The target is a DUF261 domain-containing protein from Borreliaceae, and its sequence here may cover just one domain: MMIESIRQDNKQLISCIGKWGCYFLCLHYFISVFKGIEFTVSDININYGKFVCMELIRSNCYILDPCRILKAYGLATSVRRESSTYKPVGREFEISEVKIKDLAGYHFMATRDSSVLYDSLALKERGMSYSITSKRIFNLI

The starting binder is a nanobody of 114 residues: DVQLQESGGGLVQAGGSLRLSCAASGSLLDFYRVGWWRQAPGKEREFVARIVRNGTIFLADSVKGRFTISIDSAENTLALQMNRLKPEDTAVYYCFALSFRLYWGQGTQVTVSS

Computed backbone of the complex, before any changes:
């Protein structure tokens, strides 16, 4: 199974990931890209439990330390918040915070120069409008 | 900046074969992922095949057993061998390479007549 085919409505995902896990899934996408790992839903559920125990995420999937999650897979990174118009350079990669039109709350998706690489809610396929409100810019050391 | 150029598209009868090639200006072995997507008229772009850096190959279910993807490292080209073609394989085929940026070719048309 390819990570890109895993959606938050996948009923085999732990309910918390299905509700709140978009950023967590974006981190798995980039690990898959950089390390060549293809995560199953079971692998993602196991990682959830592991990283909650390590206090890298909260039980509601709020990301506490994305760089230590990445480091568990041998990816040394730093991260910072940037504006929606920032264009990553060099060895940077981005996870974009988006606001979905007419819905409360925020979503995260994997992007590059605002182009979508992976969206666990499949907003484009669903015909939903959204805008990028900020970016989490990671630098791969 | 990386440039990708597809070739080998064309018109073929159902049951026939085509071989697509993608020439790259940078070494294909240096990308995290290289592969093919396709887009039929009026449809969204669809994953076809990729090779990841460790050599592992992934194919869409719709093409498993019919399509083969490979890299010719001496010529620095990515190939997609398409066998037992069906009319539903008709699409523009795009080569892609992913590093820290996602690079796309311009596409090559494949048309499969019934």
């Amino acid at each position: 199974m390819m990570i890109e085919s895993i959606r938050q409505d996948n009923k085999q995902l732990i309910s918390c990931i299905g509700k709140w896990g978009c950023y967590f899934l974006c981190l798995h996408y980039f690990i898959s890209v950089f390390k060549g790992i293809e995560f199953t839903v079971s692998d993602i559920n196991i990682n959830y439990g592991k990283f909650v125990c390590m206090e890298l995420i909260r039980s509601n999937c709020y990301i506490l330390d994305p760089c230590r999650i990445l480091k568990a897979y041998g990816l040394a990174t730093s991260v910072r918040r940037e504006s929606s118009t920032y264009k990553p350079v060099g060895r940077e990669f981005e996870i974009s915070e988006v606001k979905i039109k007419d819905l409360a709350g925020y979503h995260f998706m994997a992007t590059r120069d605002s182009s979508v690489l992976y969206d666990s809610l499949a907003l484009k396929e669903r015909g939903m409008s959204y805008s990028i409100t900020s970016k989490r810019i990671f630098n791969l050391i | 900046d990386v440039q990708l150029q597809e070739s080998g598209g064309g018109l073929v009868q159902a049951g026939g074969s085509l071989r697509l090639s993608c020439a790259a200006s940078g070494s294909l072995l240096d990308f995290y992922r290289v592969g093919w997507w396709r887009q039929a008229p009026g449809k969204e772009r669809e994953f076809v095949a990729r090779i990841v850096r460790n050599g592992t190959i992934f194919l869409a279910d719709s093409v498993k057993g019919r399509f083969t993807i490979s890299i010719d490292s001496a010529e620095n080209t990515l190939a997609l061998q398409m066998n037992r073609l069906k009319p539903e394989d008709t699409a523009v085929y795009y080569c892609f390479a992913l590093s820290f940026r996602l690079y796309w070719g311009q596409g090559t048309q494949v048309t499969v007549s019934s």

Residues are numbered sequentially along each chain, without an antibody scheme. The site on the target includes helical residues (Glu4, Tyr29 and Ser32 to Lys35), the N-terminal methionines, a loop from Gly36 to Glu38, and strand and loop residues such as Arg91, Arg112, Asp113, Leu117 and Leu140. All structures and outcomes are computed, and none is measured. Each step makes one or more swaps in the working design, the best so far, and is compared with it.

## Step 1: Position 98

Asparagine in place of Leu98, in the binder's CDR3, ranks better. Leucine rests against target Val33, whereas asparagine only grazes Val33 and Tyr29, and binder Arg33 loses its hydrogen bond to target Ser32. These contacts do not explain the gain. Asn98 enters the working design.

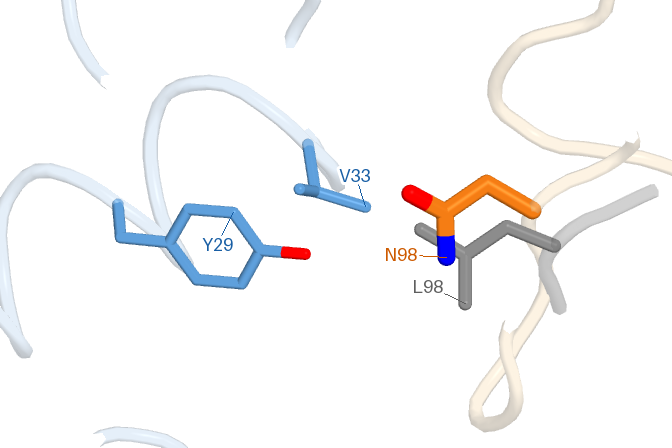
Asparagine (orange) in place of Leu98 (gray), with target Tyr29 and Val33 in blue. Dashes in these pictures mark polar contacts in a single prediction; only those that persist from model to model count as bonds in the text.

## Step 2: Position 33

Threonine in place of Arg33, in CDR1, is predicted to be highly damaging. The arginine forms a salt bridge with target Glu4 and lies against Val33. The variant cannot be placed reliably on the target, but a short, neutral side chain could not keep that charge pairing. Arg33 stays.

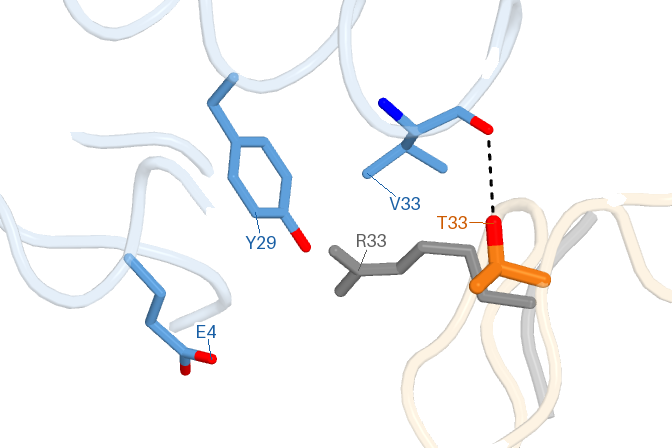
Threonine in place of Arg33, with target Glu4, Tyr29 and Val33.

## Step 3: Positions 32, 58 and 102

Glutamate in place of Tyr32, leucine in place of Phe58 and isoleucine in place of Leu102 together rank far worse. Binder Tyr32 covers target Val33 and Phe34, while Phe58 meets target Glu38 and Leu102 meets target Leu117. No dependable complex emerges for the variant. A charge beside hydrophobic residues is a plausible cost, though no single swap can be blamed, and all are discarded.

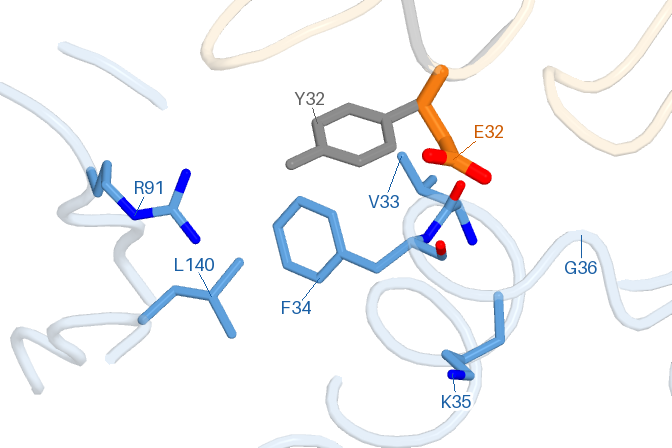
Glutamate in place of Tyr32, laid onto the earlier design's pose, with target residues including Val33 and Phe34.

## Step 4: Position 52

With tyrosine in place of Val52, in CDR2, the nanobody is predicted to bind more tightly. Valine contacts only target Gly36. Tyrosine keeps that contact, lies along Glu38 and hydrogen-bonds to Ser32 and Glu38, suggesting that its reach and hydroxyl suit this polar edge.

Binder Asn54 also gains a hydrogen bond to the backbone of target Lys35, and binder Phe58 reaches target Met1. Binder Arg33 leaves target Val33, and binder Glu44 loses a salt bridge with target Arg7. Tyr52 is carried forward.

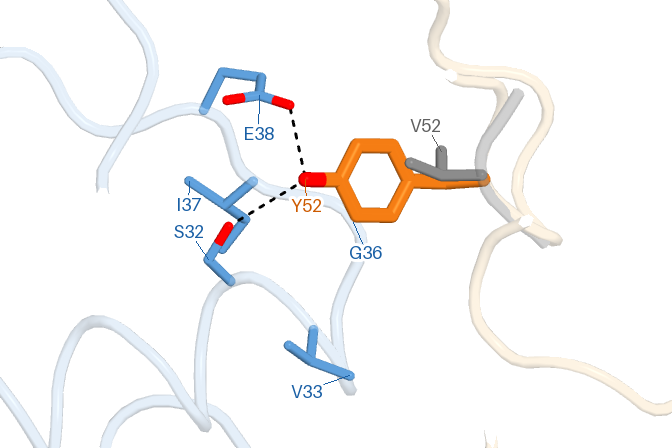
Tyrosine in place of Val52, with target Ser32, Gly36 and Glu38.

## Step 5: Position 101

Proline in place of Arg101, in CDR3, is computed to be strongly unfavorable. Proline still touches target Arg112 but gives up the salt bridge with Asp113. Binder Asn98 and Phe100 gain contacts around target Tyr29, while binder Arg50 loses its salt bridge with target Glu4 and Tyr52 its hydrogen bond to target Ser32. Proline's constrained backbone may reshape CDR3 and shift the whole nanobody. The swap is dropped.

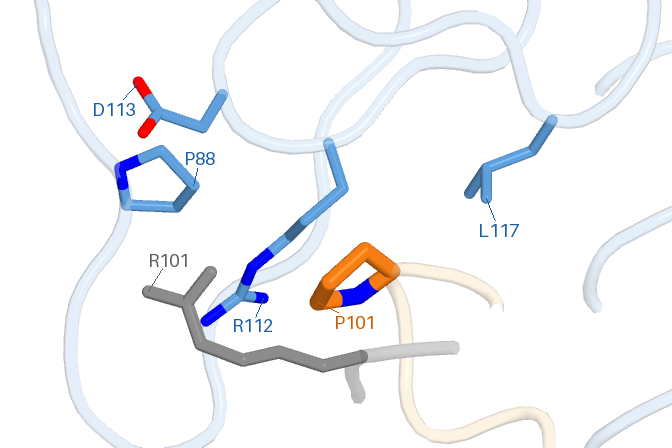
Proline in place of Arg101, with target Pro88, Arg112, Asp113 and Leu117.

## Step 6: Position 101

Threonine in place of Arg101 is predicted to be tolerated, ranking about the same. It too keeps contact with target Arg112 and loses the bridge to Asp113, so that loss alone is unlikely to explain the proline result. Arginine's attraction to Asp113 may be offset by repulsion from Arg112. The working design is unchanged.

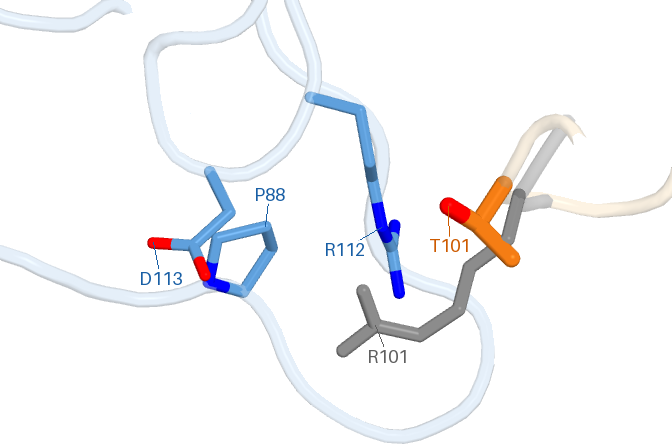
Threonine in place of Arg101, with target Pro88, Arg112 and Asp113.

## Step 7: Positions 52 and 56

Phenylalanine in place of both Tyr52 and Thr56 is inferior by the score. Phe52 still sits against target Gly36 and Glu38 but cannot hydrogen-bond to Ser32 or Glu38, and Phe56 merely brushes the same loop. Binder Arg33 and Glu44 recover the contacts lost in step 4. The missing hydroxyl is a likely cause, although the paired swaps leave this unproven. Neither is kept.

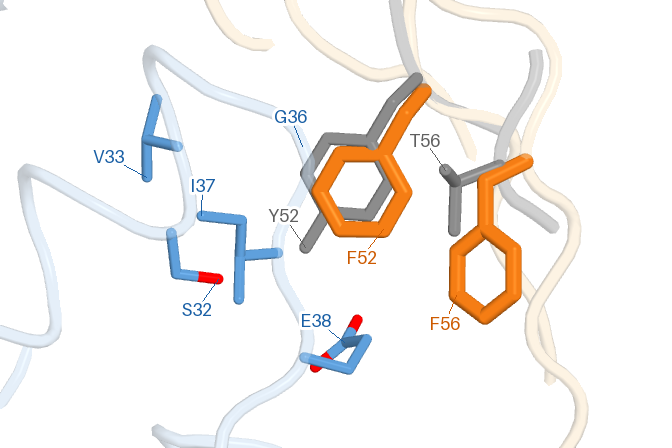
Phenylalanine in place of Tyr52 and Thr56, with target Ser32, Gly36 and Glu38.

## Step 8: Position 52

Asparagine in place of Tyr52 ranks far worse. It hydrogen-bonds to the backbone of target Gly36 but no longer engages Ser32 or Glu38. Binder Arg50 also loses its bridge to target Glu4, and binder Phe58 parts from target Met1 and Met2. Polarity without the ring's reach appears insufficient, and Tyr52 remains.

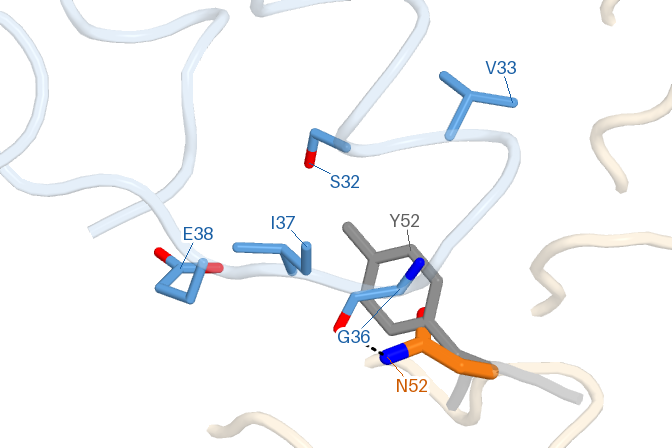
Asparagine in place of Tyr52, with target Ser32, Gly36 and Glu38.

## Step 9: Position 33

With threonine in place of Arg33, now alongside Tyr52, the design is predicted to bind much more weakly. Threonine makes only glancing contact with target Val33, and the salt bridge with Glu4 is gone. The agreement with step 2 suggests that this bridge matters in both backgrounds, and Arg33 is retained.

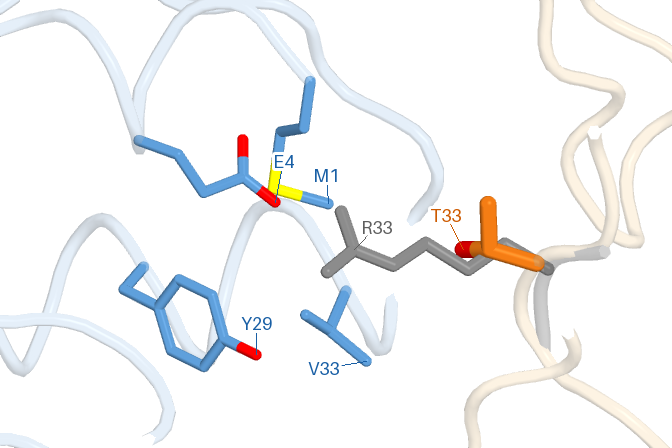
Threonine in place of Arg33, with target Met1, Glu4, Tyr29 and Val33.

## Step 10: Positions 32, 33 and 101

Valine in place of both Tyr32 and Arg33, with glutamine in place of Arg101, is computed to be very unfavorable. The original side chains contact target Val33, Phe34, Glu4, Arg112 and Asp113, and the variant's placement is too uncertain to assign new contacts. Losing Arg33 could be explanation enough, given the threonine results, but the other swaps may contribute. None is adopted.

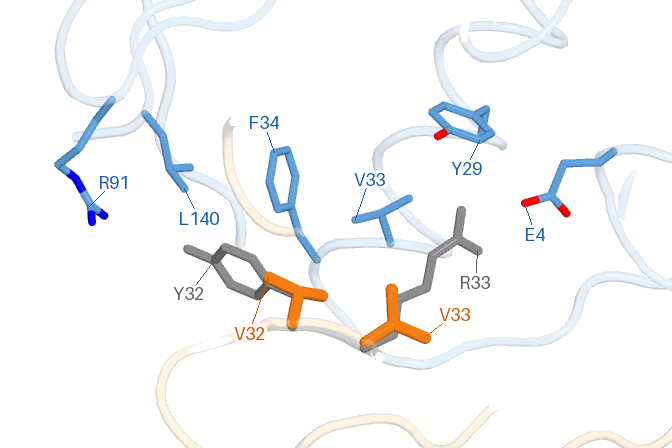
Valine in place of Tyr32 and Arg33, laid onto the earlier design's pose, with target Glu4, Val33 and Phe34.

## Step 11: Positions 98 and 102

Glutamate in place of Asn98, with glutamine in place of Leu102, is predicted to be advantageous. Where asparagine only skims the surface, Glu98 hydrogen-bonds to target Tyr29 and settles against Val33. Gln102 preserves leucine's contact with target Leu117 and also bonds to Tyr29. Both side chains have polar tips on fairly long stems, which probably suits a tyrosine hydroxyl with hydrophobic neighbors. They join the working design as a pair.

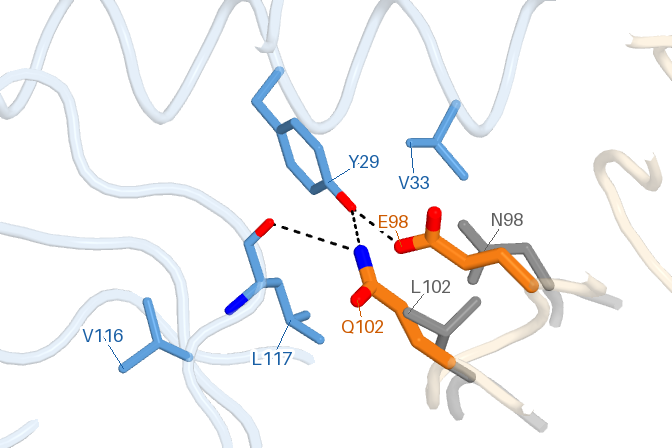
Glutamate in place of Asn98 and glutamine in place of Leu102, with target Tyr29, Val33 and Leu117.

## Step 12: Positions 101 and 102

Asparagine in place of Arg101, with leucine in place of Gln102, leaves the ranking essentially unchanged. Asn101 exchanges the bridge to target Asp113 for a hydrogen bond to Arg112 and removes the meeting of like charges. Leu102 keeps contact with target Leu117 but cannot bond to Tyr29. Binder Phe100 gains a backbone hydrogen bond to target Arg112 and loses contact with Phe93. Gains and losses may cancel, and the working design stands.

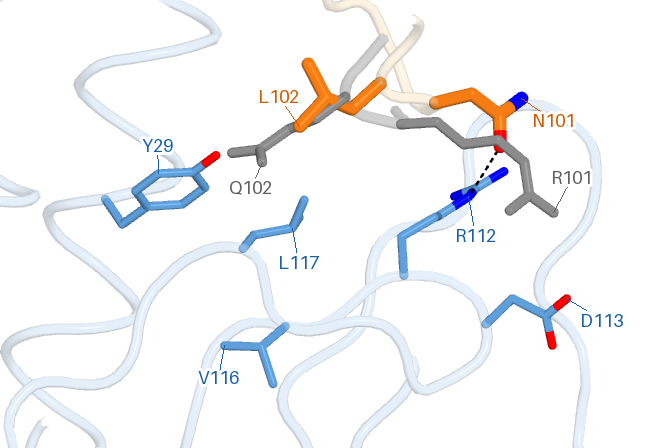
Asparagine in place of Arg101 and leucine in place of Gln102, with target Tyr29, Arg112, Asp113 and Leu117.

## Step 13: Position 50

Tyrosine in place of Arg50, in CDR2, ranks worse. Arginine forms salt bridges with target Glu4 and Glu38, whereas tyrosine hydrogen-bonds to Glu4 and leans on Met2. Binder Tyr52 also gains contact with target Val33 but loses its bond to Ser32 and its packing against Glu38. A neutral donor seems a poor substitute for a positive charge between these acidic residues, and Arg50 stays.

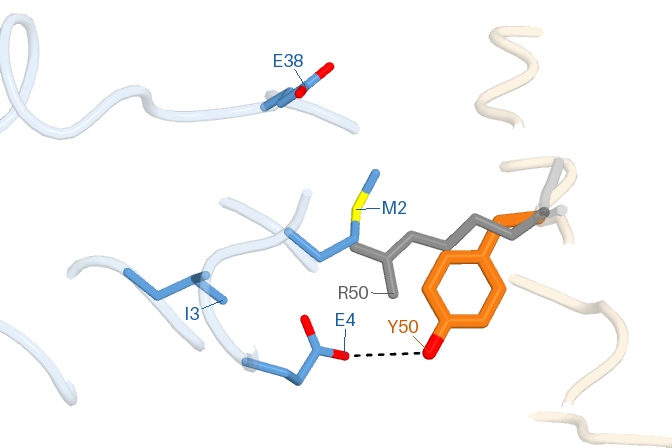
Tyrosine in place of Arg50, with target Met2, Glu4 and Glu38.

## Step 14: Position 52

Aspartate in place of Tyr52 is far inferior by the score. No trustworthy binding arrangement is found. Aspartate is probably too short to reproduce tyrosine's bonds to target Ser32 and Glu38, and the glutamate may repel it. The swap is set aside.

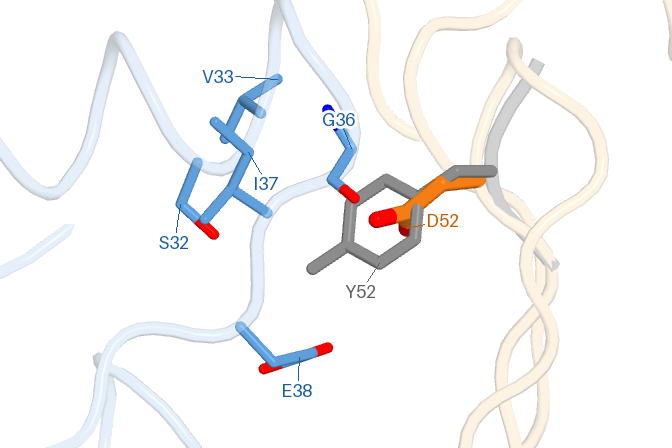
Aspartate in place of Tyr52, laid onto the earlier design's pose, with target Ser32, Gly36 and Glu38.

## Step 15: Positions 29, 53 and 56

Serine in place of Leu29, lysine in place of Arg53 and asparagine in place of Thr56 are together computed to be favorable. Binder positions 29 and 53 have no consistent contact with the target before or after. Asn56 turns threonine's faint contact with target Gly36 into a hydrogen bond to its backbone. That bond may explain the gain, but its effect is not isolated. All three swaps are kept.

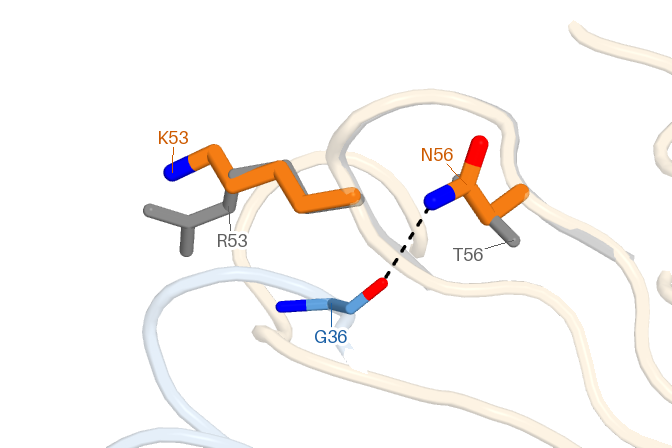
Asparagine in place of Thr56 and lysine in place of Arg53, with target Gly36.

## The resulting design

The best design comes from step 15 and ranks far better than the start, with a confidently predicted interface. Its new residues are Ser29, Tyr52, Lys53, Asn56, Glu98 and Gln102.

Its sequence is: DVQLQESGGGLVQAGGSLRLSCAASGSLSDFYRVGWWRQAPGKEREFVARIYKNGNIFLADSVKGRFTISIDSAENTLALQMNRLKPEDTAVYYCFAESFRQYWGQGTQVTVSS

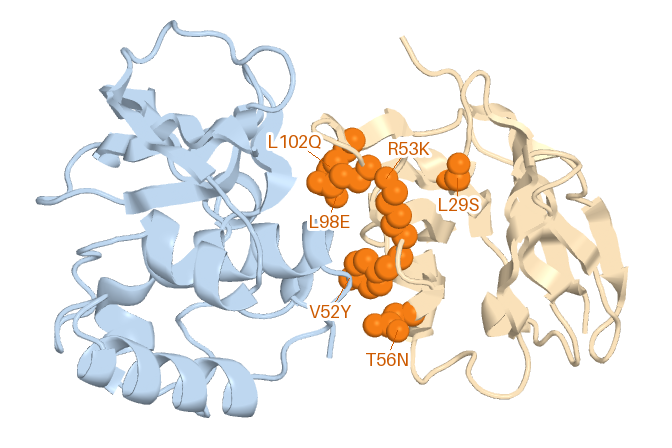
The final complex, with the target pale blue, the binder pale orange and the side chains that differ from the start as orange spheres.

The predictions favor arginines at binder positions 33 and 50, facing target Glu4 and, for Arg50, also Glu38. At position 52 they favor tyrosine, whose ring lies over the target's Gly36 loop while its hydroxyl reaches polar partners. With evidence only from combined swaps, they also favor polar side chains at 98 and 102 that reach target Tyr29, and an amide at 56 for the backbone of target Gly36.

Aromatic binder residues supply much of the modelled hydrophobic contact, although none of the following is varied alone. Tyr32 covers target Val33 and Phe34, Phe100 sits among target Phe34, Arg91, Phe93 and Leu140, and Trp37, Phe47 and Phe58 meet the target's N-terminal methionines.

Binder position 101 is more permissive, accepting threonine and, in combination, asparagine. The predictions weigh against proline there, against short or acidic side chains at 52, and against removing the positive charge at 33 or 50.